Stepwise changes to an antibody Fv directed at the flagellar secretion chaperone FliS

The target was FliS from Bacillota, whose residues are written without a prefix: MLTGTPHQQNAALNQYRNTAVQTAAPEKLLLMLYDGAIRFLQQAIKAIESKKPNEAHQNIVKAQNIIVELTVTLNMDYPISHNLKSLYDFFFQHLVQANIKKDAKMIEDIVELLSDLRKTWEEAARIAKSQSHSGGAAGV

The starting Fv, numbered sequentially along its heavy (H:) and light (L:) chains, was: VH: QVQLVQSGAEVKKPGASVKVSCKASGYTVRLHPINWVRQAPGQGLEWIGWIFLLIGETKYNEKFKGRVTMTRDTSISTAYMELSRLRSDDTAVYYCATDIIVLGQGLSYWGQGTLVTVSS VL: DIQMTQSPSSLSASVGDRVTITCKASQNISNFLAWFQQKPGKAPKALIYSASNLQSGVPSRFSGSGSGTDFTLTISSLQPEDFATYYCQQYKEPPYTFGQGTKLEIK

Predicted starting complex, target first:
Amino acid sequence: MLTGTPHQQNAALNQYRNTAVQTAAPEKLLLMLYDGAIRFLQQAIKAIESKKPNEAHQNIVKAQNIIVELTVTLNMDYPISHNLKSLYDFFFQHLVQANIKKDAKMIEDIVELLSDLRKTWEEAARIAKSQSHSGGAAGV
Amino acid sequence: QVQLVQSGAEVKKPGASVKVSCKASGYTVRLHPINWVRQAPGQGLEWIGWIFLLIGETKYNEKFKGRVTMTRDTSISTAYMELSRLRSDDTAVYYCATDIIVLGQGLSYWGQGTLVTVSS
Amino acid sequence: DIQMTQSPSSLSASVGDRVTITCKASQNISNFLAWFQQKPGKAPKALIYSASNLQSGVPSRFSGSGSGTDFTLTISSLQPEDFATYYCQQYKEPPYTFGQGTKLEIK
């Protein structure tokens, strides 16, 4: 559910690709990607509960596509990108198993983990903003 | 706020093993690596490795590979470092330390340290 | 392995002095360099990350600079509580190596 203007969405994706592990000004737009993945997974849970396995599959795949985009745009020159890649790989594979089993609990686990990681990015954004007046925090 | 609380001091004989624990609280600690660092008396700091609590993935300093094993128990947010075939030069304070990975602030949180003494 | 070399190994200074400690990496580590303060019997305390960014709660008299291979920690006006050993650490790649330390003594 990326409903922003095309210009706004393009700028967000470009900035994410240029600073994948850093918490610069575009982190609000990164949070939108996290929110989209979480929303698709919540829709998959509802579809499983309503016995609509094709709808659940489609929503899981949409969430996985966002996770792939997050993964392939990581700048691996930054040390924390290796840990983020490990997390994203875990999320993807866990969702493969959840989709095979149509197991809503397994999807709920990933929603919780994505939400926790989202909170960490949000805190990183606050730290970066507070330091931008004194020279900017380019760190991850 | 993140807190790291380590197990108490240990006295061991050469050839034995020691297992030090590090209980983490605060942020979702399962999303962050726990690092182990040691300091021999009067010496500098030496990185041993890390364990990623959620995944169980480890990275060891090659100097300790074959003698170090890191494990975890996610249900109690605890990391473990076991060092085997102890020698007298393994006498050190062993610290656990972590970073919140997306904050990128390095090893910002440290445990209180665990003294391991290896003597005959 | 990336070797980290600090200088000086020890240093004596008076309260109010400007103090500079250097750290040299054996290869380019970009800005993935941290500074720690350690007092006797205590765990290390993080001071600086990303070469120049001050950790929360650290006094503004501490500053860091440098990138690539050459890094500097500066204390602009030394205070009695700054008596400690200082370590740099690279975190560009494992093994995450530390400098050998600089012991700062107050005259």

All structures and effects on binding were computed, and none was measured by experiment.

In silico, H:L31->W lowered affinity for the target. The CDR-H1 leucine had rested against target L87, L113, D116 and L117. Tryptophan kept L87 and L117 but traded the others for T120, and the binder shifted, breaking the hydrogen bond from H:T28 to D116. The indole was probably too bulky for this site.

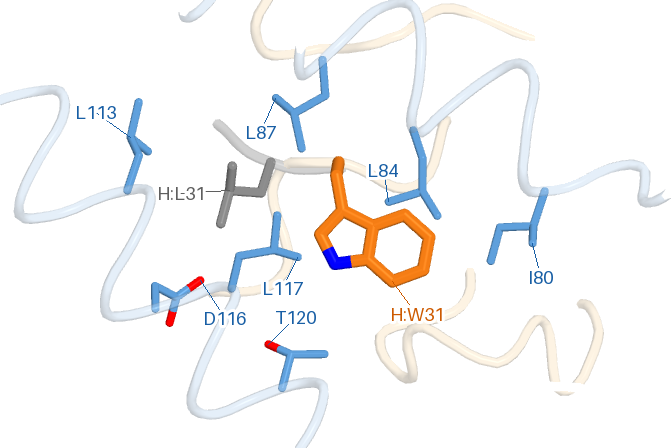
H:L31->W near target L87, L113, D116, L117 and T120, with the old side chain gray, the new one orange and target residues blue. Dashes in these pictures mark polar contacts in a single prediction; the description keeps to bonds found in a majority of the models.

The H:P33->I variant was predicted to bind more avidly than the starting design and became the running best. Proline in CDR-H1 had only grazed N83, whereas the longer, branched isoleucine settled against it, and H:V102 gained L84. This closer fit apparently outweighed losses elsewhere, including the H:T28 hydrogen bond to D116.

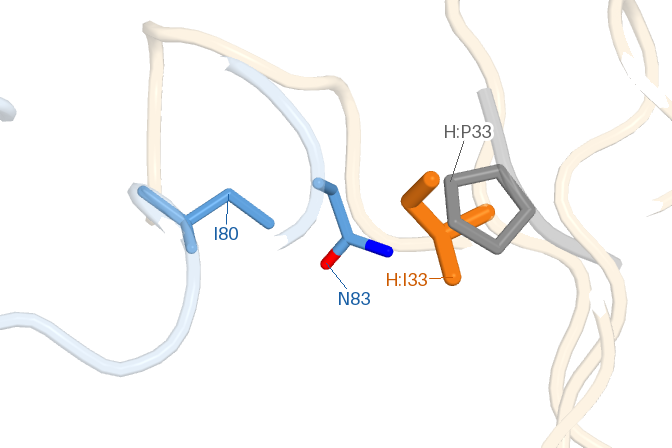
H:P33->I with target I80 and N83.

Predicted binding by the H:L103->P variant resembled that of the running best, which stayed unchanged. The CDR-H3 leucine had covered T120, E123 and A124. Proline retained only A124, but its backbone and that of H:I101 formed hydrogen bonds to Q22, perhaps offsetting the lost packing.

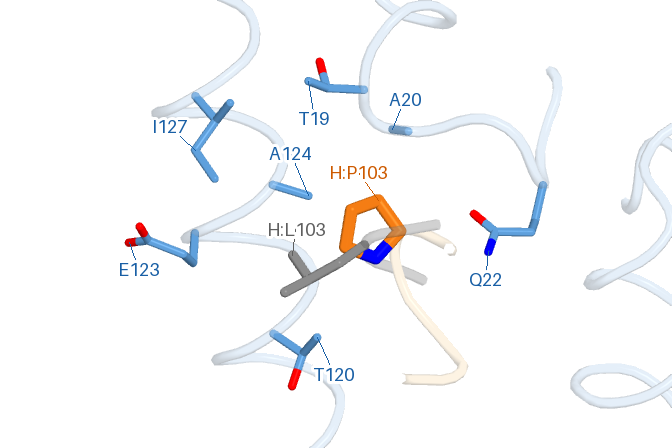
H:L103->P with target Q22, T120, E123 and A124.

The H:F52->Q variant, set against the running best, was a stronger binder in the model and was carried forward. The CDR-H2 phenylalanine had lain against N83 and L87, while glutamine merely brushed L87, and H:L31 exchanged D116 for T120. The contacts did not explain the gain.

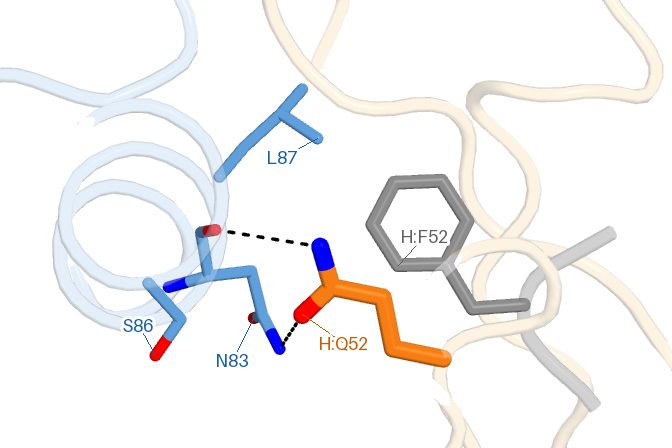
H:F52->Q with target N83, S86 and L87.

H:L103->P was considered again, now alongside H:Q52, and predicted affinity was lowered. Proline once more gave up T120 and E123, but no bonds to Q22 appeared. The binder moved, and H:Y27 lost its hydrogen bond to T120. Proline thus seemed tolerable only when other contacts compensated for the missing leucine.

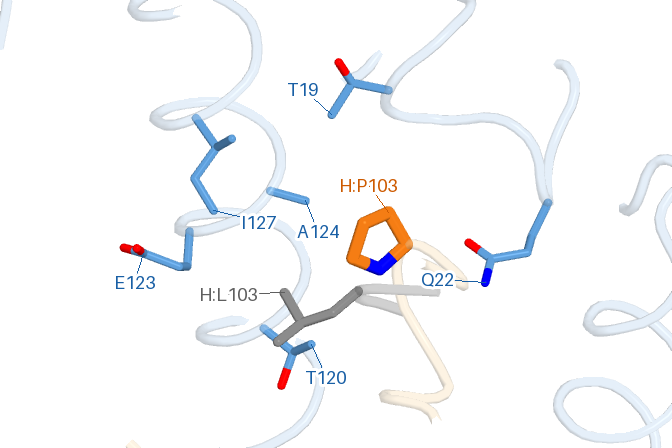
H:L103->P with target T120, E123, A124 and I127.

With H:T28->A, computed target binding was preserved, and the running best stood. Threonine and alanine each made only glancing contact with T120, so the hydroxyl of this CDR-H1 residue probably contributed little by then. The neighboring H:Y27 lost its hydrogen bond to T120 at no evident cost.

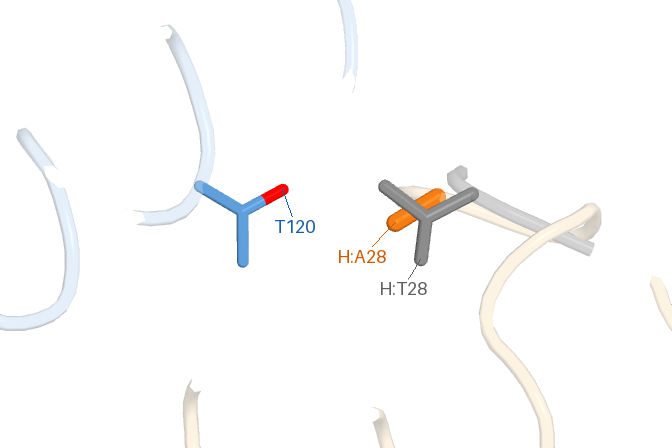
H:T28->A with target T120.

In silico, L:Y91->I reduced affinity. Both side chains in this CDR-L3 position scarcely reached P79, yet the binder shifted, separating H:I33 from I80 and H:L31 from T120. The tyrosine may have supported the neighboring loops, a role in which an aromatic ring can be hard to replace.

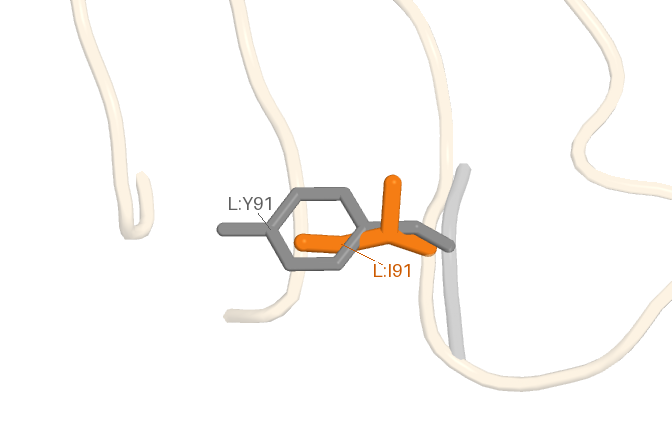
L:Y91->I, with no target residue near enough to be drawn.

The L:Y49->R variant was expected to bind less avidly than the running best. This framework tyrosine had skimmed I127 and Q131, whereas the flexible, charged arginine found no lasting partner. The binder repositioned, and although H:L103 gained I80 and a backbone hydrogen bond to N83, H:Y27 and H:L31 lost T120.

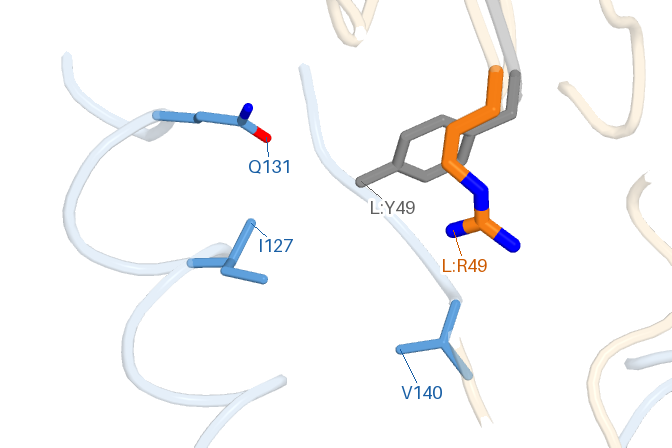
L:Y49->R with target I127 and Q131.

Modelled binding by the L:Y49->S variant trailed that of the running best. Serine also lost touch with I127 and Q131, and the binder again moved, parting H:I33 from I80. Since a long, charged replacement and a small, neutral one both fared worse, the tyrosine ring itself probably helped set the binding orientation.

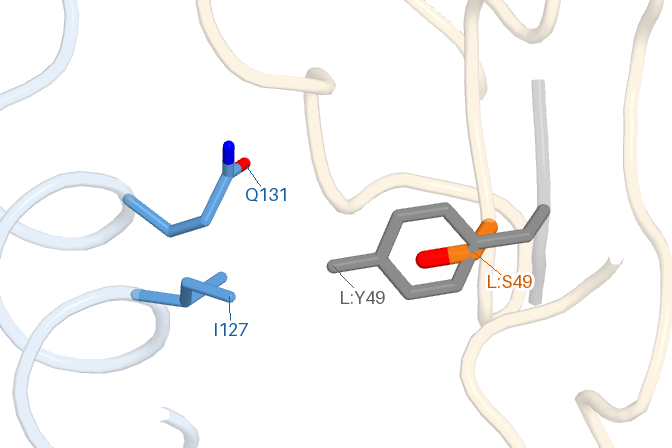
L:Y49->S with target I127 and Q131.

The H:I101->L variant was computed to be an equivalent binder and was not adopted. Leucine kept the CDR-H3 contacts with N83 and L84 and added I80 and L87. This largely nonpolar patch appeared to accept either isomer, and touching more residues brought no clear benefit.

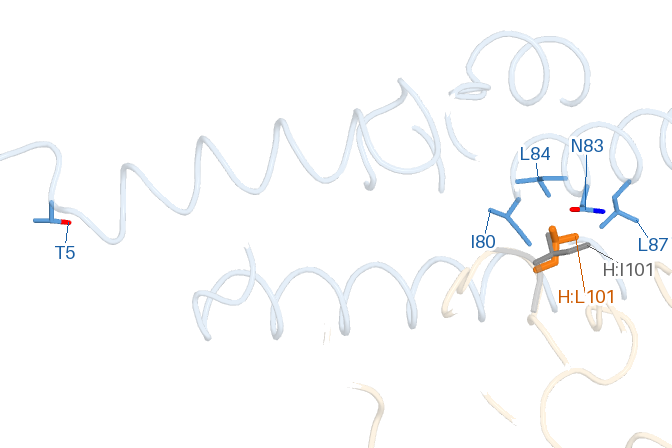
H:I101->L with target I80, N83, L84 and L87.

When L:L54->N was considered, predicted affinity was neither raised nor lowered, and the running best remained. A faint CDR-L2 contact with Q131 became a backbone hydrogen bond, while H:Y27 lost its bond to T120. The exchange may simply have balanced out.

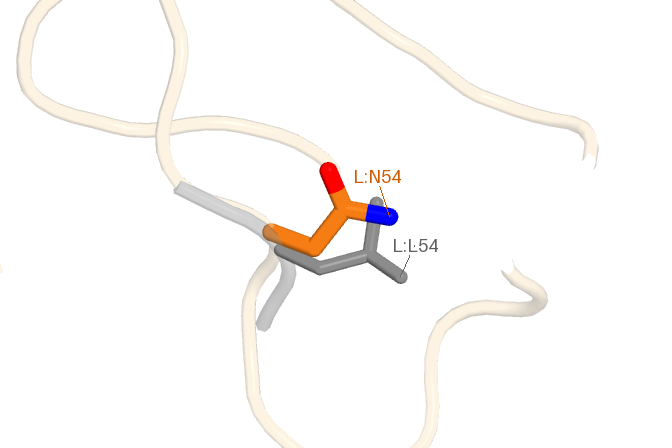
L:L54->N, with no target residue near enough to be drawn.

With H:I101->L + H:Q105->L + L:Y91->I, computed binding was greatly diminished. The binder shifted, and H:L101 lay against A124 instead of N83 and L84. H:L105 lost the glutamine's slight contact with I127, while L:I91 still only grazed P79. Alone, H:I101->L had been neutral and L:Y91->I unfavorable, but H:Q105->L was never tested separately, so the larger loss could not be apportioned.

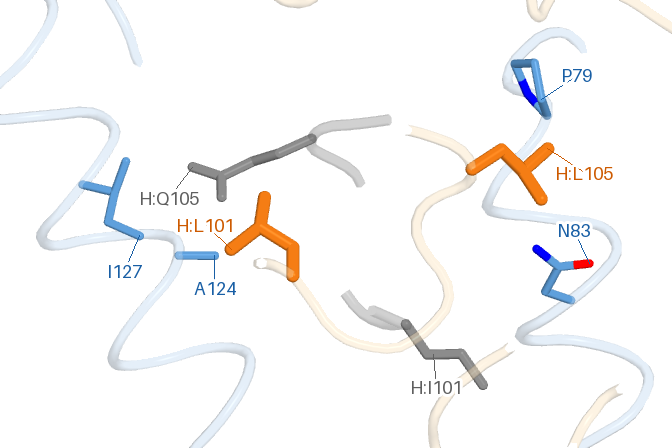
H:I101->L and H:Q105->L with target P79, N83, A124 and I127, the old binder overlaid on the new pose.

In silico, H:V102->P + L:N53->K + L:E93->S raised affinity, and all three changes entered the running best. In CDR-H3, proline kept the valine's contacts with T120 and W121 and added L117. L:K53 touched Q131 more lightly than asparagine had, and neither residue at L:93 engaged the target steadily. Proline may have stiffened the loop against a hydrophobic surface, but no variant isolated its contribution.

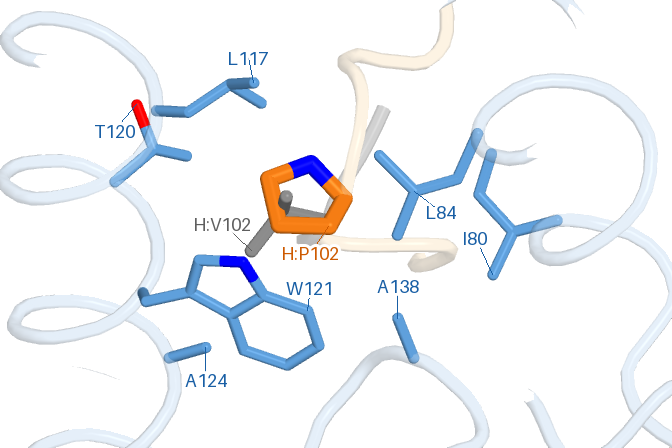
H:V102->P with target L117, T120 and W121.

The H:I33->Y + H:E57->H + L:Y49->M variant was predicted to bind far less avidly than the running best. H:Y33 still met N83 and H:H57 kept the hydrogen bond to S86, but L:M49 lost the light contact with I127. The binder moved, pulling H:L54 from F90, H:I55 from S86 and H:I101 from N83. Removing L:Y49 had been unfavorable before, though crowding by H:Y33 or the loss of charge at H:57 could also have contributed.

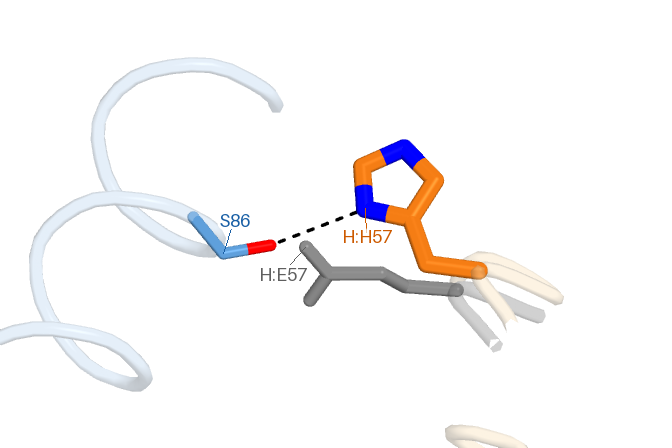
H:E57->H with target S86, the old binder overlaid on the new pose.

Predicted binding by the H:I101->E variant fell far behind that of the running best. Isoleucine had nestled against N83, L84 and L87, whereas glutamate left them and only brushed T120. The binder shifted, and H:P102 lost W121. Burying a carboxylate among leucines is costly, which would explain why this position had tolerated leucine but not glutamate.

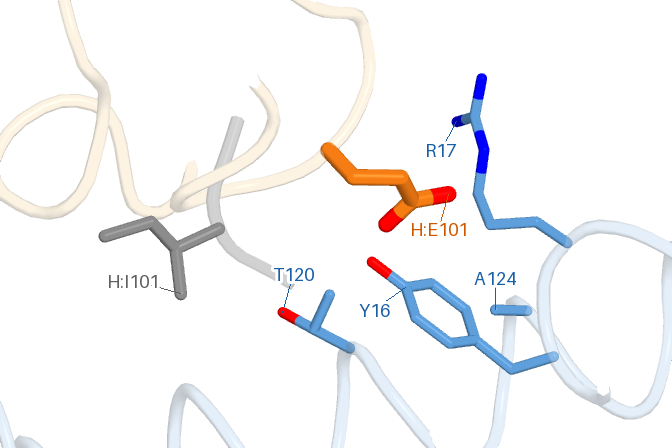
H:I101->E with target Y16, R17, T120 and A124.

The H:I33->T variant was a much weaker binder in the model. Threonine, like the original proline, made only slight contact with N83, and a new contact between H:I101 and I80 did not compensate. Threonine shares isoleucine's branching but is shorter and more polar, suggesting that nonpolar reach was what mattered here.

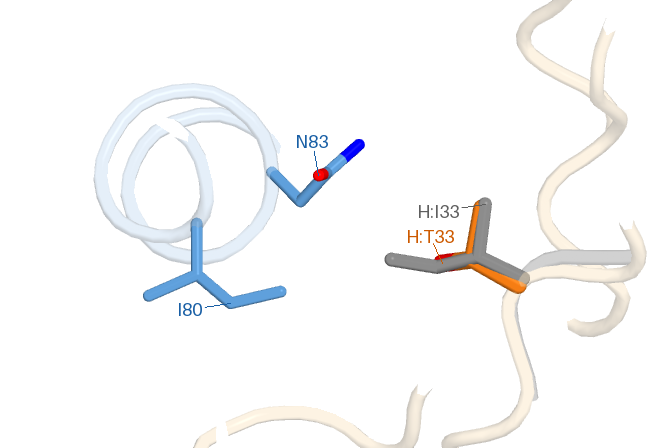
H:I33->T with target I80 and N83.

The overall best design carried H:P33->I + H:F52->Q + H:V102->P + L:N53->K + L:E93->S. It was predicted to bind far better than the starting Fv, with a confidently modelled interface.

Its sequence was: VH: QVQLVQSGAEVKKPGASVKVSCKASGYTVRLHIINWVRQAPGQGLEWIGWIQLLIGETKYNEKFKGRVTMTRDTSISTAYMELSRLRSDDTAVYYCATDIIPLGQGLSYWGQGTLVTVSS VL: DIQMTQSPSSLSASVGDRVTITCKASQNISNFLAWFQQKPGKAPKALIYSASKLQSGVPSRFSGSGSGTDFTLTISSLQPEDFATYYCQQYKSPPYTFGQGTKLEIK

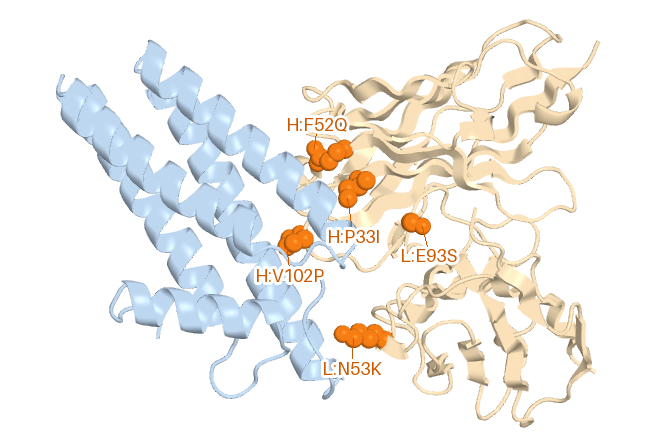
The final complex, with the target pale blue, the binder pale orange and the side chains that differ from the start as orange spheres.

Overall, the predictions favored moderately sized nonpolar side chains against the helices of FliS. These were isoleucine at H:33 against N83, isoleucine or leucine at H:101 against N83, L84 and L87, and leucine at H:31 against D116 and L117. Proline at H:102, introduced only in combination, covered L117, T120 and W121, while leucine at H:103 covered T120 and A124. Glutamine was preferred to phenylalanine at H:52.

Around this core, H:L54 and H:I55 met F90, and L:F32 met Y78 and P79. H:R30 formed salt bridges with E112 and D116, and H:E57 a hydrogen bond with S86. None of these was varied alone, so their preferences remained open.

The predictions argued against tryptophan at H:31, a short or polar residue at H:33, a negative charge at H:101 and, in the H:Q52 background, proline at H:103. They also favored keeping the tyrosines at L:49 and L:91, which scarcely touched the target but appeared to hold the binder in position.